Side-chain edits to a helical minibinder against GreA

The site on GreA, a bacterial transcription elongation factor, poses a problem of mixed chemistry. Aromatic rings and prolines lie among acidic side chains and exposed backbone groups, spread over a helix, several strands and their loops. A binder has to cover the nonpolar surface without leaving polar groups stranded from both water and partners. The candidate here is a 78-residue minibinder that meets the site with two helices. Every structure and every effect on binding described below comes from computation, and none has been measured.

Target sequence: MAQEKVFPMTAEGKQKLEQELEYLKTVKRKEVVERIKIARSFGDLSENSEYDSAKEEQAFVEGRVTTLENMIRNAKIIEDDGGSNVVGLGKTVTFVELPDGDEESYTIVGSAEADPFEGKISNDSPIAKSLLGKKVDEEVTVQTPGGEMLVKIVKIS

Starting binder sequence: GKAERERIVRAIVIKEYERLQEQMQERFKAARRELWAEEGGENEEAEDKLYERLYFDMYEEAEARLFLLRRDLRRALR

Co-folded model of the target and the binder:
Amino acid sequence: MAQEKVFPMTAEGKQKLEQELEYLKTVKRKEVVERIKIARSFGDLSENSEYDSAKEEQAFVEGRVTTLENMIRNAKIIEDDGGSNVVGLGKTVTFVELPDGDEESYTIVGSAEADPFEGKISNDSPIAKSLLGKKVDEEVTVQTPGGEMLVKIVKIS
Amino acid sequence: GKAERERIVRAIVIKEYERLQEQMQERFKAARRELWAEEGGENEEAEDKLYERLYFDMYEEAEARLFLLRRDLRRALR
Repeated sequence: MAQEKVFPMTAEGKQKLEQELEYLKTVKRKEVVERIKIARSFGDLSENSEYDSAKEEQAFVEGRVTTLENMIRNAKIIEDDGGSNVVGLGKTVTFVELPDGDEESYTIVGSAEADPFEGKISNDSPIAKSLLGKKVDEEVTVQTPGGEMLVKIVKIS
Repeated sequence: GKAERERIVRAIVIKEYERLQEQMQERFKAARRELWAEEGGENEEAEDKLYERLYFDMYEEAEARLFLLRRDLRRALR
């Protein structure tokens, strides 16, 4: 009787996960099976590091499939709340590091939609937790693994 | 200007992100072998749970690293 984790996400985020899942099932899974088949055709005399590599990729792909299925099955769609001026899940927060930093923006998302390269940070992270609930013009101390960082929120969109 | 700085920051961040993604695969491989030793062989359910745990752990590490990398680069390129 394990508790299932709920994954808050936008409808767009869920659609992206579904697209990745479909790609893995219809393309990547088949490519890996073909890699395994080709690797076997060289027989036992070739000692088969490509077979081992292909099997490792298979396990990685299957793990990703299972993880995506879990996130999609337990997705909770975030609804637009109609223009709140408070930092919240699904919002993009723009801030400046005080006293003279430039503007930086991050979108706060559920862990399933997190994308560190695109600036989508999980609402579970210390960075996001520091910003959640704050308003434009607030000075906020953001908790980071590298220490505290003082910022001012300049826009929420 | 700021636009050129941000292009440089983005280019460096992409490389680090790709490195972290490759690291995920290597950590899964190593942890999977340890799991086999503990379980006495392959266990698909355990391997899937291992993948999910590593996925979220590595994502949390990547977020922290890329946030700090951006900050440090922006300070250096001011």

Each mutant is made from the best design so far, called the incumbent, and is compared with it.

The first mutant has lysine in place of Tyr17, on the binder's first helix, where the tyrosine lies against target loop residues Pro116 and Phe117. It ranks far lower than the starting design, and the edit is dropped. No reliable bound arrangement emerges, so there are no new contacts to inspect. A flat ring suits proline and phenylalanine surfaces, and a narrow, charged lysine is probably a poor substitute.

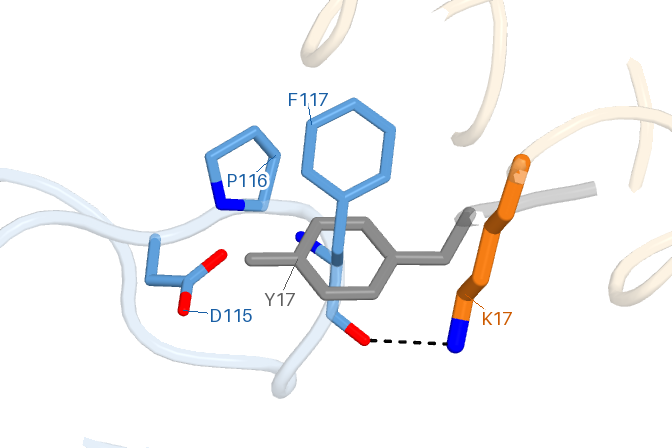
Lysine in place of binder Tyr17, with the old side chain in gray, the new one in orange and target Asp115, Pro116 and Phe117 in blue. These views use one predicted model apiece and draw its polar contacts as dashes; the description keeps to bonds found in a majority of the models.

On the second helix, binder Arg70 hydrogen bonds to the backbone of those same target residues, Pro116 and Phe117. With tyrosine in place of Arg70, the design is expected to be a much weaker binder, and arginine stays. The mutant cannot be placed on the target with confidence. Arginine offers several hydrogen bond donors at the end of a flexible chain, and a rigid ring with a single hydroxyl likely cannot meet the backbone carbonyls in the same way.

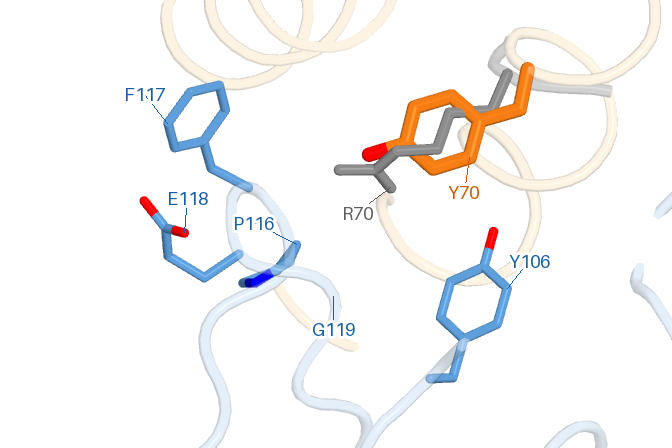
Tyrosine in place of binder Arg70, laid onto the earlier design's pose beside target Tyr106, Pro116, Phe117 and Glu118.

Next comes tyrosine in place of Gln25, a first-helix residue that touches Phe60 on the target helix. This edit is predicted to be beneficial, and the mutant becomes the incumbent. Tyr25 keeps the same partner, and its ring plausibly covers the phenylalanine better than an amide does. Elsewhere, binder Leu68 loses touch with target Gly146, and binder Glu44 comes near the like-charged target Glu62.

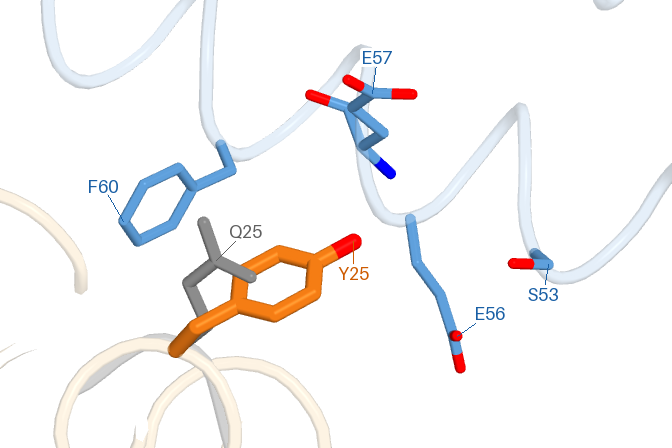
Tyrosine in place of binder Gln25, with target Ser53, Glu56, Glu57 and Phe60.

One helical turn along, binder Phe28 rests on target Ala59 and Phe60. Aspartate in place of Phe28 is predicted to be strongly deleterious and is not kept. The modelled complex is too uncertain to show contacts. The likely cost is twofold: a large nonpolar surface disappears, and a carboxylate that needs water faces a hydrophobic patch on an acidic helix.

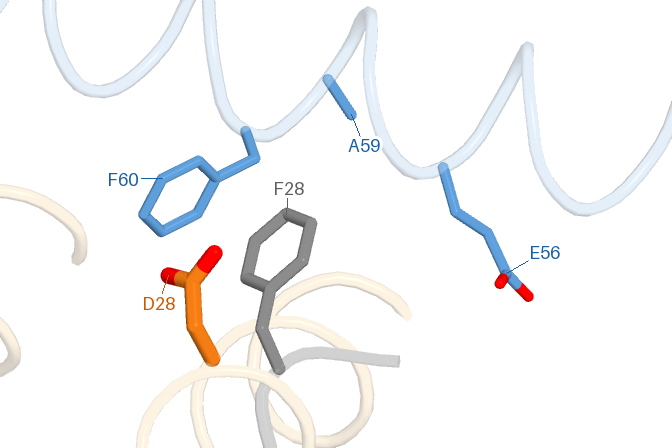
Aspartate in place of binder Phe28, facing target Glu56, Ala59 and Phe60.

Another mutant has valine in place of Tyr25, the incumbent's ring against target Phe60. It ranks lower, so tyrosine remains. Valine still reaches Phe60, while across the interface binder Phe67 loses its contact with target Phe95. Glutamine, tyrosine and valine all touch Phe60, which suggests that the advantage of tyrosine lies in its broad aromatic face and that nonpolar character alone does not supply it.

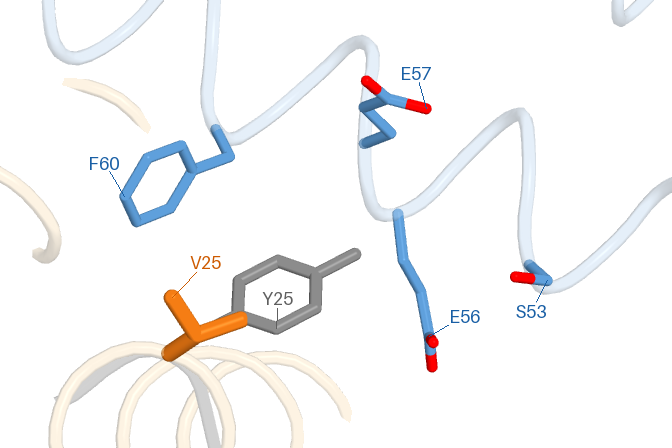
Valine in place of binder Tyr25, near target Ser53, Glu56, Glu57 and Phe60.

Two second-helix edits come together: glutamine in place of Tyr51 and isoleucine in place of Glu63. Tyr51 lies along target Phe60, Gly63, Arg64 and Thr67. Binder Glu63 touches target Ile121 and hydrogen bonds to Ser125 and the backbone of Ser122. The double mutant ranks far lower and is set aside. It yields no trustworthy pose. Glutamine may fail to fill the space that the target's glycine leaves for a ring, but this mutant alone cannot apportion the loss between the edits.

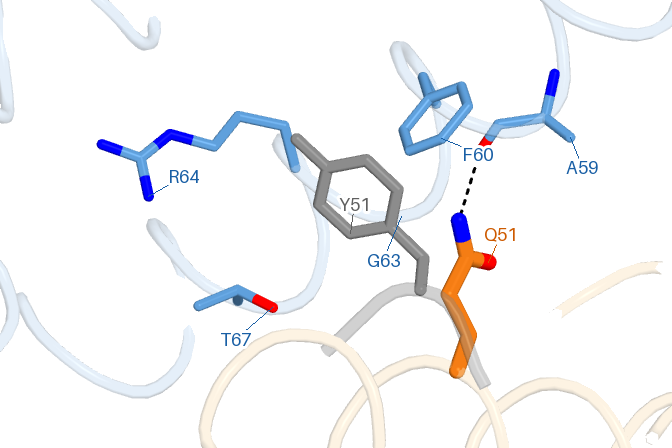
Glutamine in place of binder Tyr51, with target Ala59, Phe60, Gly63, Arg64 and Thr67.

Toward the end of the second helix, binder Arg71 leans on target Met149, a strand residue. Glutamate in place of Arg71 is expected to give a weaker binder, and the incumbent stands. The new carboxylate sits close to target Glu97 and Glu104, making charge repulsion the likely cause. Other contacts shift too, including loss of the hydrogen bond from binder Glu63 to target Ser125.

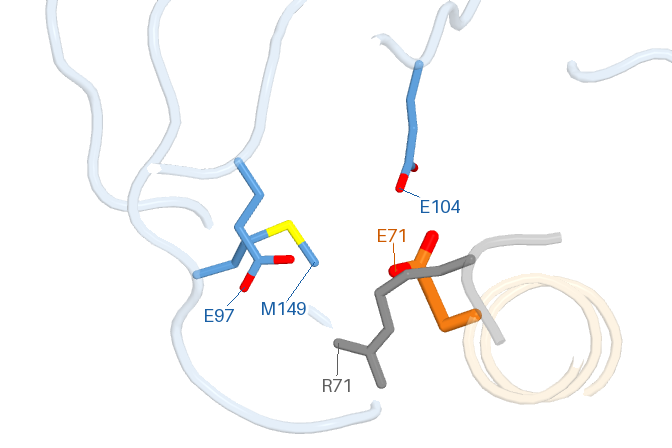
Glutamate in place of binder Arg71, beside target Glu97, Glu104 and Met149.

The next mutant combines leucine in place of Phe67 with glutamate in place of Arg70. Binder Phe67 nestles among target Phe95, Tyr106, Ile127, Thr144 and Met149, while Arg70 bonds to the target's loop backbone. The pair is predicted to be highly deleterious, and neither edit is carried forward. No dependable binding geometry is found. Leucine may underfill the pocket, and glutamate cannot donate hydrogen bonds to carbonyls. Since replacing Arg70 was already very costly, the separate importance of Phe67 remains unknown.

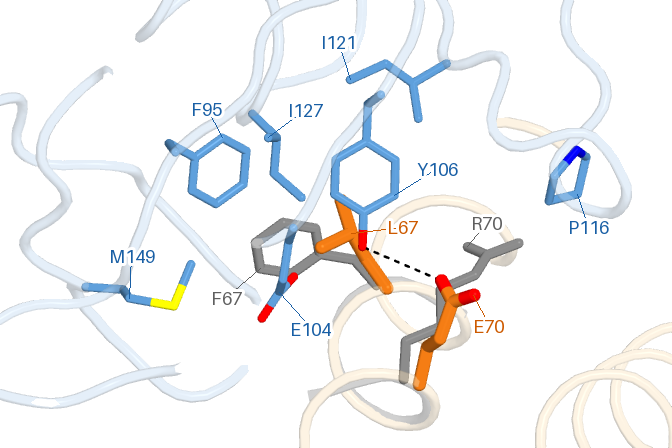
Leucine in place of binder Phe67 and glutamate in place of Arg70, among target Phe95, Glu104, Tyr106, Pro116, Ile127 and Met149.

Isoleucine in place of Glu63 now appears alone, at the binder position that touches target Ile121 and bonds to Ser122 and Ser125. The edit is predicted to be neutral, and glutamate is retained. Isoleucine fits against target Pro116, Ile121, Ser122 and Ser125, perhaps making up in packing what it loses in hydrogen bonds. This points to the removal of Tyr51 as the main problem in the earlier double mutant.

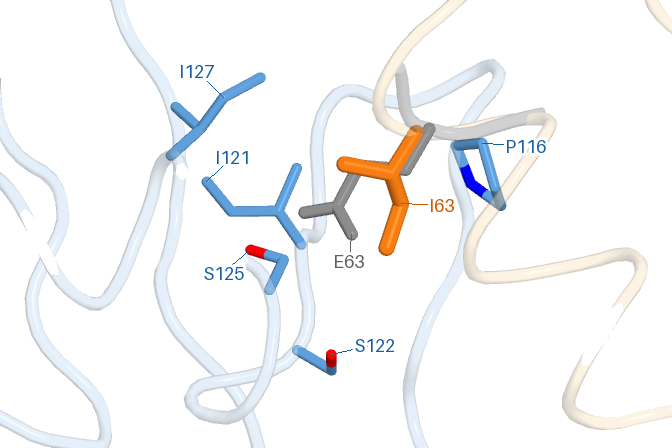
Isoleucine in place of binder Glu63, with target Pro116, Ile121, Ser122, Ser125 and Ile127.

The neighboring binder residue, Ala64, touches target Pro145 in another loop. With threonine in place of Ala64, the design ranks about level with the incumbent and does not replace it. Threonine maintains the proline contact, while binder Leu68 loses its own. There seems to be room for a slightly larger side chain, with no net benefit.

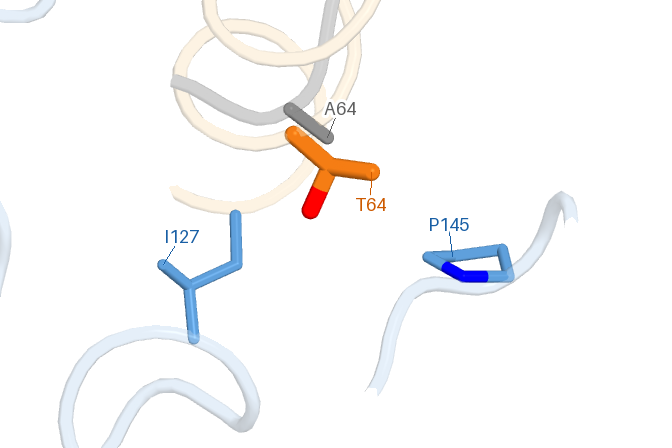
Threonine in place of binder Ala64, near target Ile127 and Pro145.

In the loop between the binder's helices, Glu42 only grazes target Lys55. Tryptophan in place of Glu42 is predicted to be deleterious and is discarded. The indole finds no lasting partner on the target. Binder Asp48 also loses its hydrogen bond to target Thr66, and binder Leu68 its contact with Pro145, so the cost may be indirect.

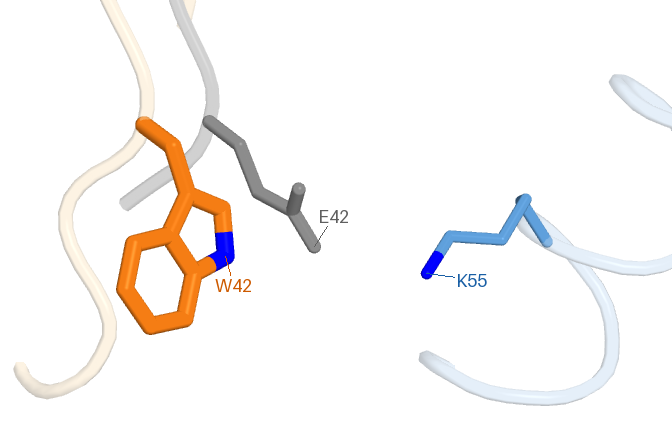
Tryptophan in place of binder Glu42, with target Lys55.

Arginine in place of Glu42 changes the same glancing contact with target Lys55. This mutant also ranks lower, leaving the incumbent unchanged. Arginine puts a positive charge near the lysine, but repulsion cannot account for the tryptophan result. What both edits share is removal of an acid, which may offer a loose attraction to Lys55 or help shape the binder's loop.

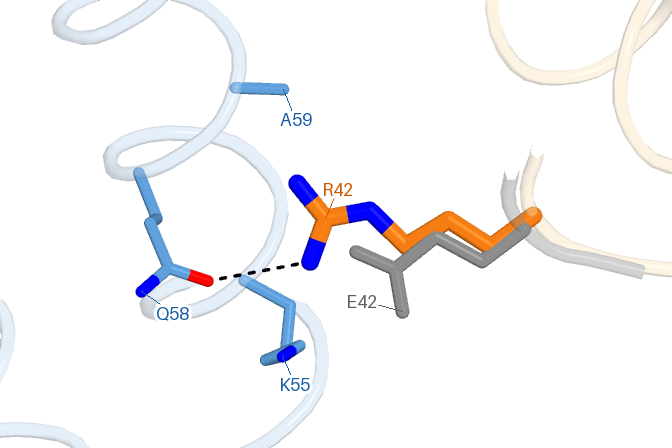
Arginine in place of binder Glu42, near target Lys55, Gln58 and Ala59.

Early in the first helix, binder Arg10 lies against target Phe117 and forms a salt bridge with Glu118. The mutant with methionine in place of Arg10 is expected to be a weaker binder and is not adopted. Methionine preserves the ring contact but cannot pair with the glutamate, and the salt bridge from binder Arg5 to target Asp102 disappears as well. The charge at position 10 thus appears to contribute something that packing alone cannot.

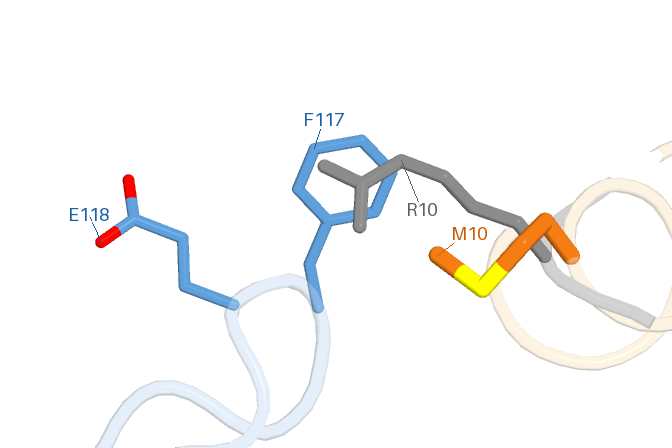
Methionine in place of binder Arg10, beside target Phe117 and Glu118.

Lysine in place of Ile14 comes together with asparagine in place of Asp48. Ile14, on the first helix, contacts target Phe117, and Asp48, on the second, touches and hydrogen bonds to target Thr66. The mutant ranks higher and becomes the incumbent, carrying both edits forward. Both new residues keep the old contacts, and binder Leu68 parts from target Pro145, so the contacts do not explain the gain. Each edit makes the binder more positive, which might suit this acidic site, but neither can be credited separately.

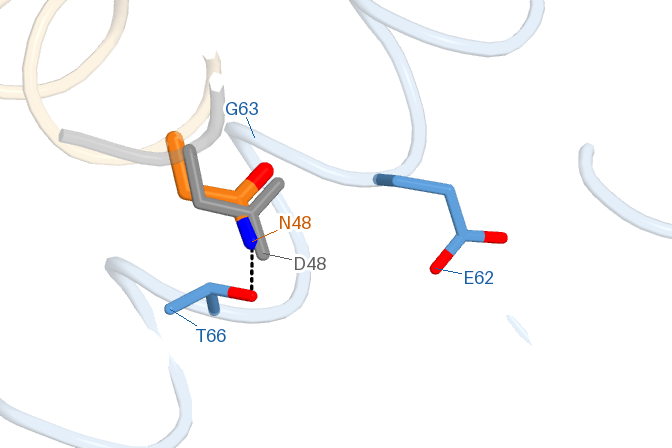
Asparagine in place of binder Asp48, with target Glu62, Gly63 and Thr66.

Midway along the second helix, binder Tyr59 meets target Ala114 and Pro116. Leucine in place of Tyr59 is expected to make a stronger binder, and this mutant takes over as incumbent. Leucine retains only the Pro116 contact, and binder Tyr55 loses its hydrogen bond to target Arg64. Those losses offer no obvious reason for improvement. Possibly a compact aliphatic side chain, which also favors a helix, sits more comfortably against the target loop.

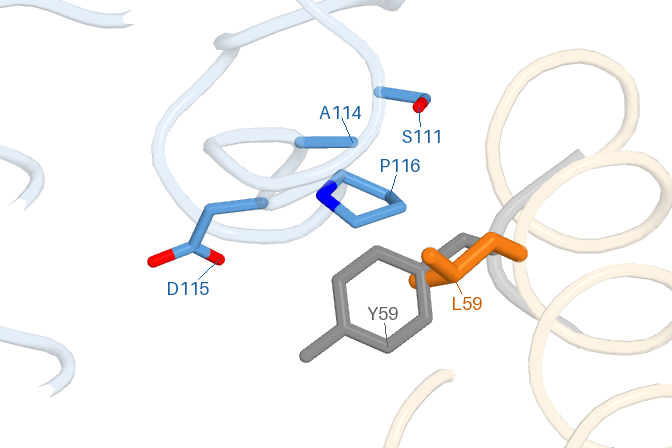
Leucine in place of binder Tyr59, near target Ser111, Ala114, Asp115 and Pro116.

A first-helix mutant has methionine in place of Arg32 and leucine in place of Arg33. Arg32 touches target Ala59, and Arg33 makes a salt bridge with target Glu56. Together the edits are predicted to be neutral, and both arginines stay. Methionine holds the Ala59 contact, whereas leucine hardly reaches Glu56. Binder Tyr55 regains its bond to target Arg64, and binder Phe56 picks up target Met71. Either the salt bridge is worth little or other changes offset its loss.

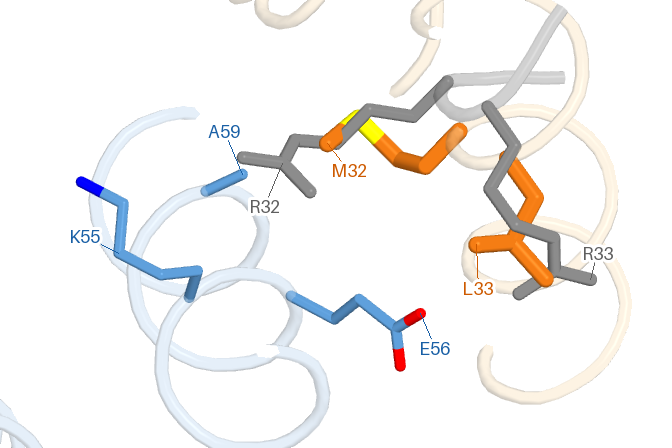
Methionine in place of binder Arg32 and leucine in place of Arg33, with target Lys55, Glu56 and Ala59.

In the current incumbent, Glu63 contacts target Pro116 and Ile121 and hydrogen bonds to the Ser122 backbone. Tryptophan in place of Glu63 leaves the ranking essentially unchanged and is not taken up. The indole reaches target Tyr106, Ile121, Ile127 and Pro145. Meanwhile binder Phe67 gains Pro145 but loses Phe95 and Ile127, suggesting that the two large rings compete for the same surface.

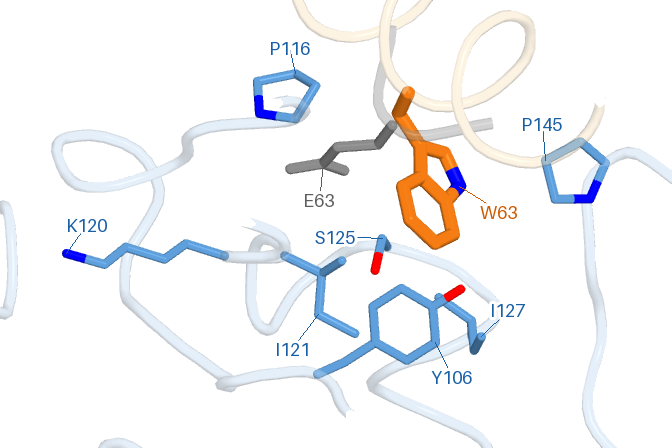
Tryptophan in place of binder Glu63, among target Tyr106, Pro116, Ile121, Ile127 and Pro145.

Threonine in place of Arg65 alters a second-helix residue with no persistent target contact. The predicted effect is neutral, and the incumbent is kept. Threonine makes no steady contact either, as would be expected of a position outside the interface. Losing a positive charge has no evident cost here, so where a charge sits probably matters more than the total.

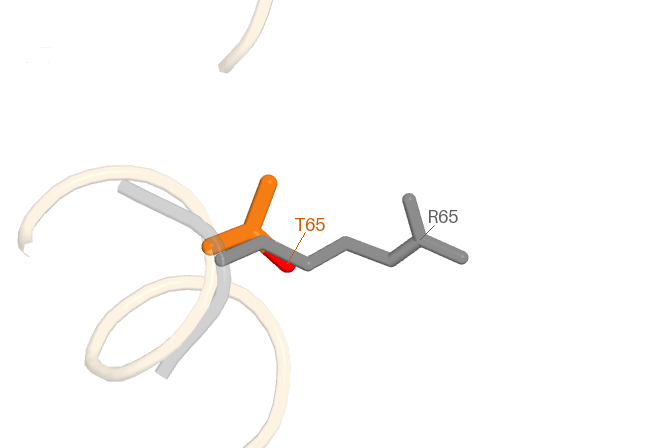
Threonine in place of binder Arg65, with no target residue close enough to be drawn.

The best design overall has tyrosine in place of Gln25, lysine in place of Ile14, asparagine in place of Asp48 and leucine in place of Tyr59. It ranks far higher than the start, and its interface is predicted with confidence.

Final binder sequence: GKAERERIVRAIVKKEYERLQEQMYERFKAARRELWAEEGGENEEAENKLYERLYFDMLEEAEARLFLLRRDLRRALR

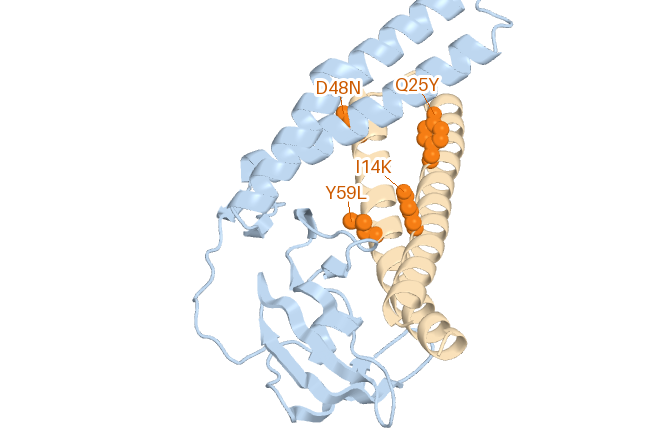
The whole final complex, with the target in pale blue, the binder in pale orange and the side chains that differ from the start as orange spheres.

Against the target helix, the predictions favor aromatic rings gathered around Phe60: binder Tyr25, Phe28 and, by inference from a double mutant, Tyr51. At the target's Pro116 and Phe117 loop, they favor a ring at binder position 17, leucine over tyrosine at 59, and arginine at 70 to bond with the backbone. Binder Phe67 fills the neighboring hydrophobic pocket and is reasonable to keep, although it is never edited alone.

Around these patches, the predictions favor binder Arg10 opposite target Glu118, binder Arg71 near target Glu97 and Glu104, and binder Glu42 near target Lys55. Binder Lys14 and Asn48 are supported only as a pair. Binder positions 63, 64 and 65, and 32 and 33 together, tolerate the replacements tried without gain. The changes to avoid, on these predictions, are trading the rings at 17, 25, 28 or 51 for small or polar side chains, removing the hydrogen bond donors of Arg70, and putting an acid at 71 or a base at 42, where each faces its own charge on the target.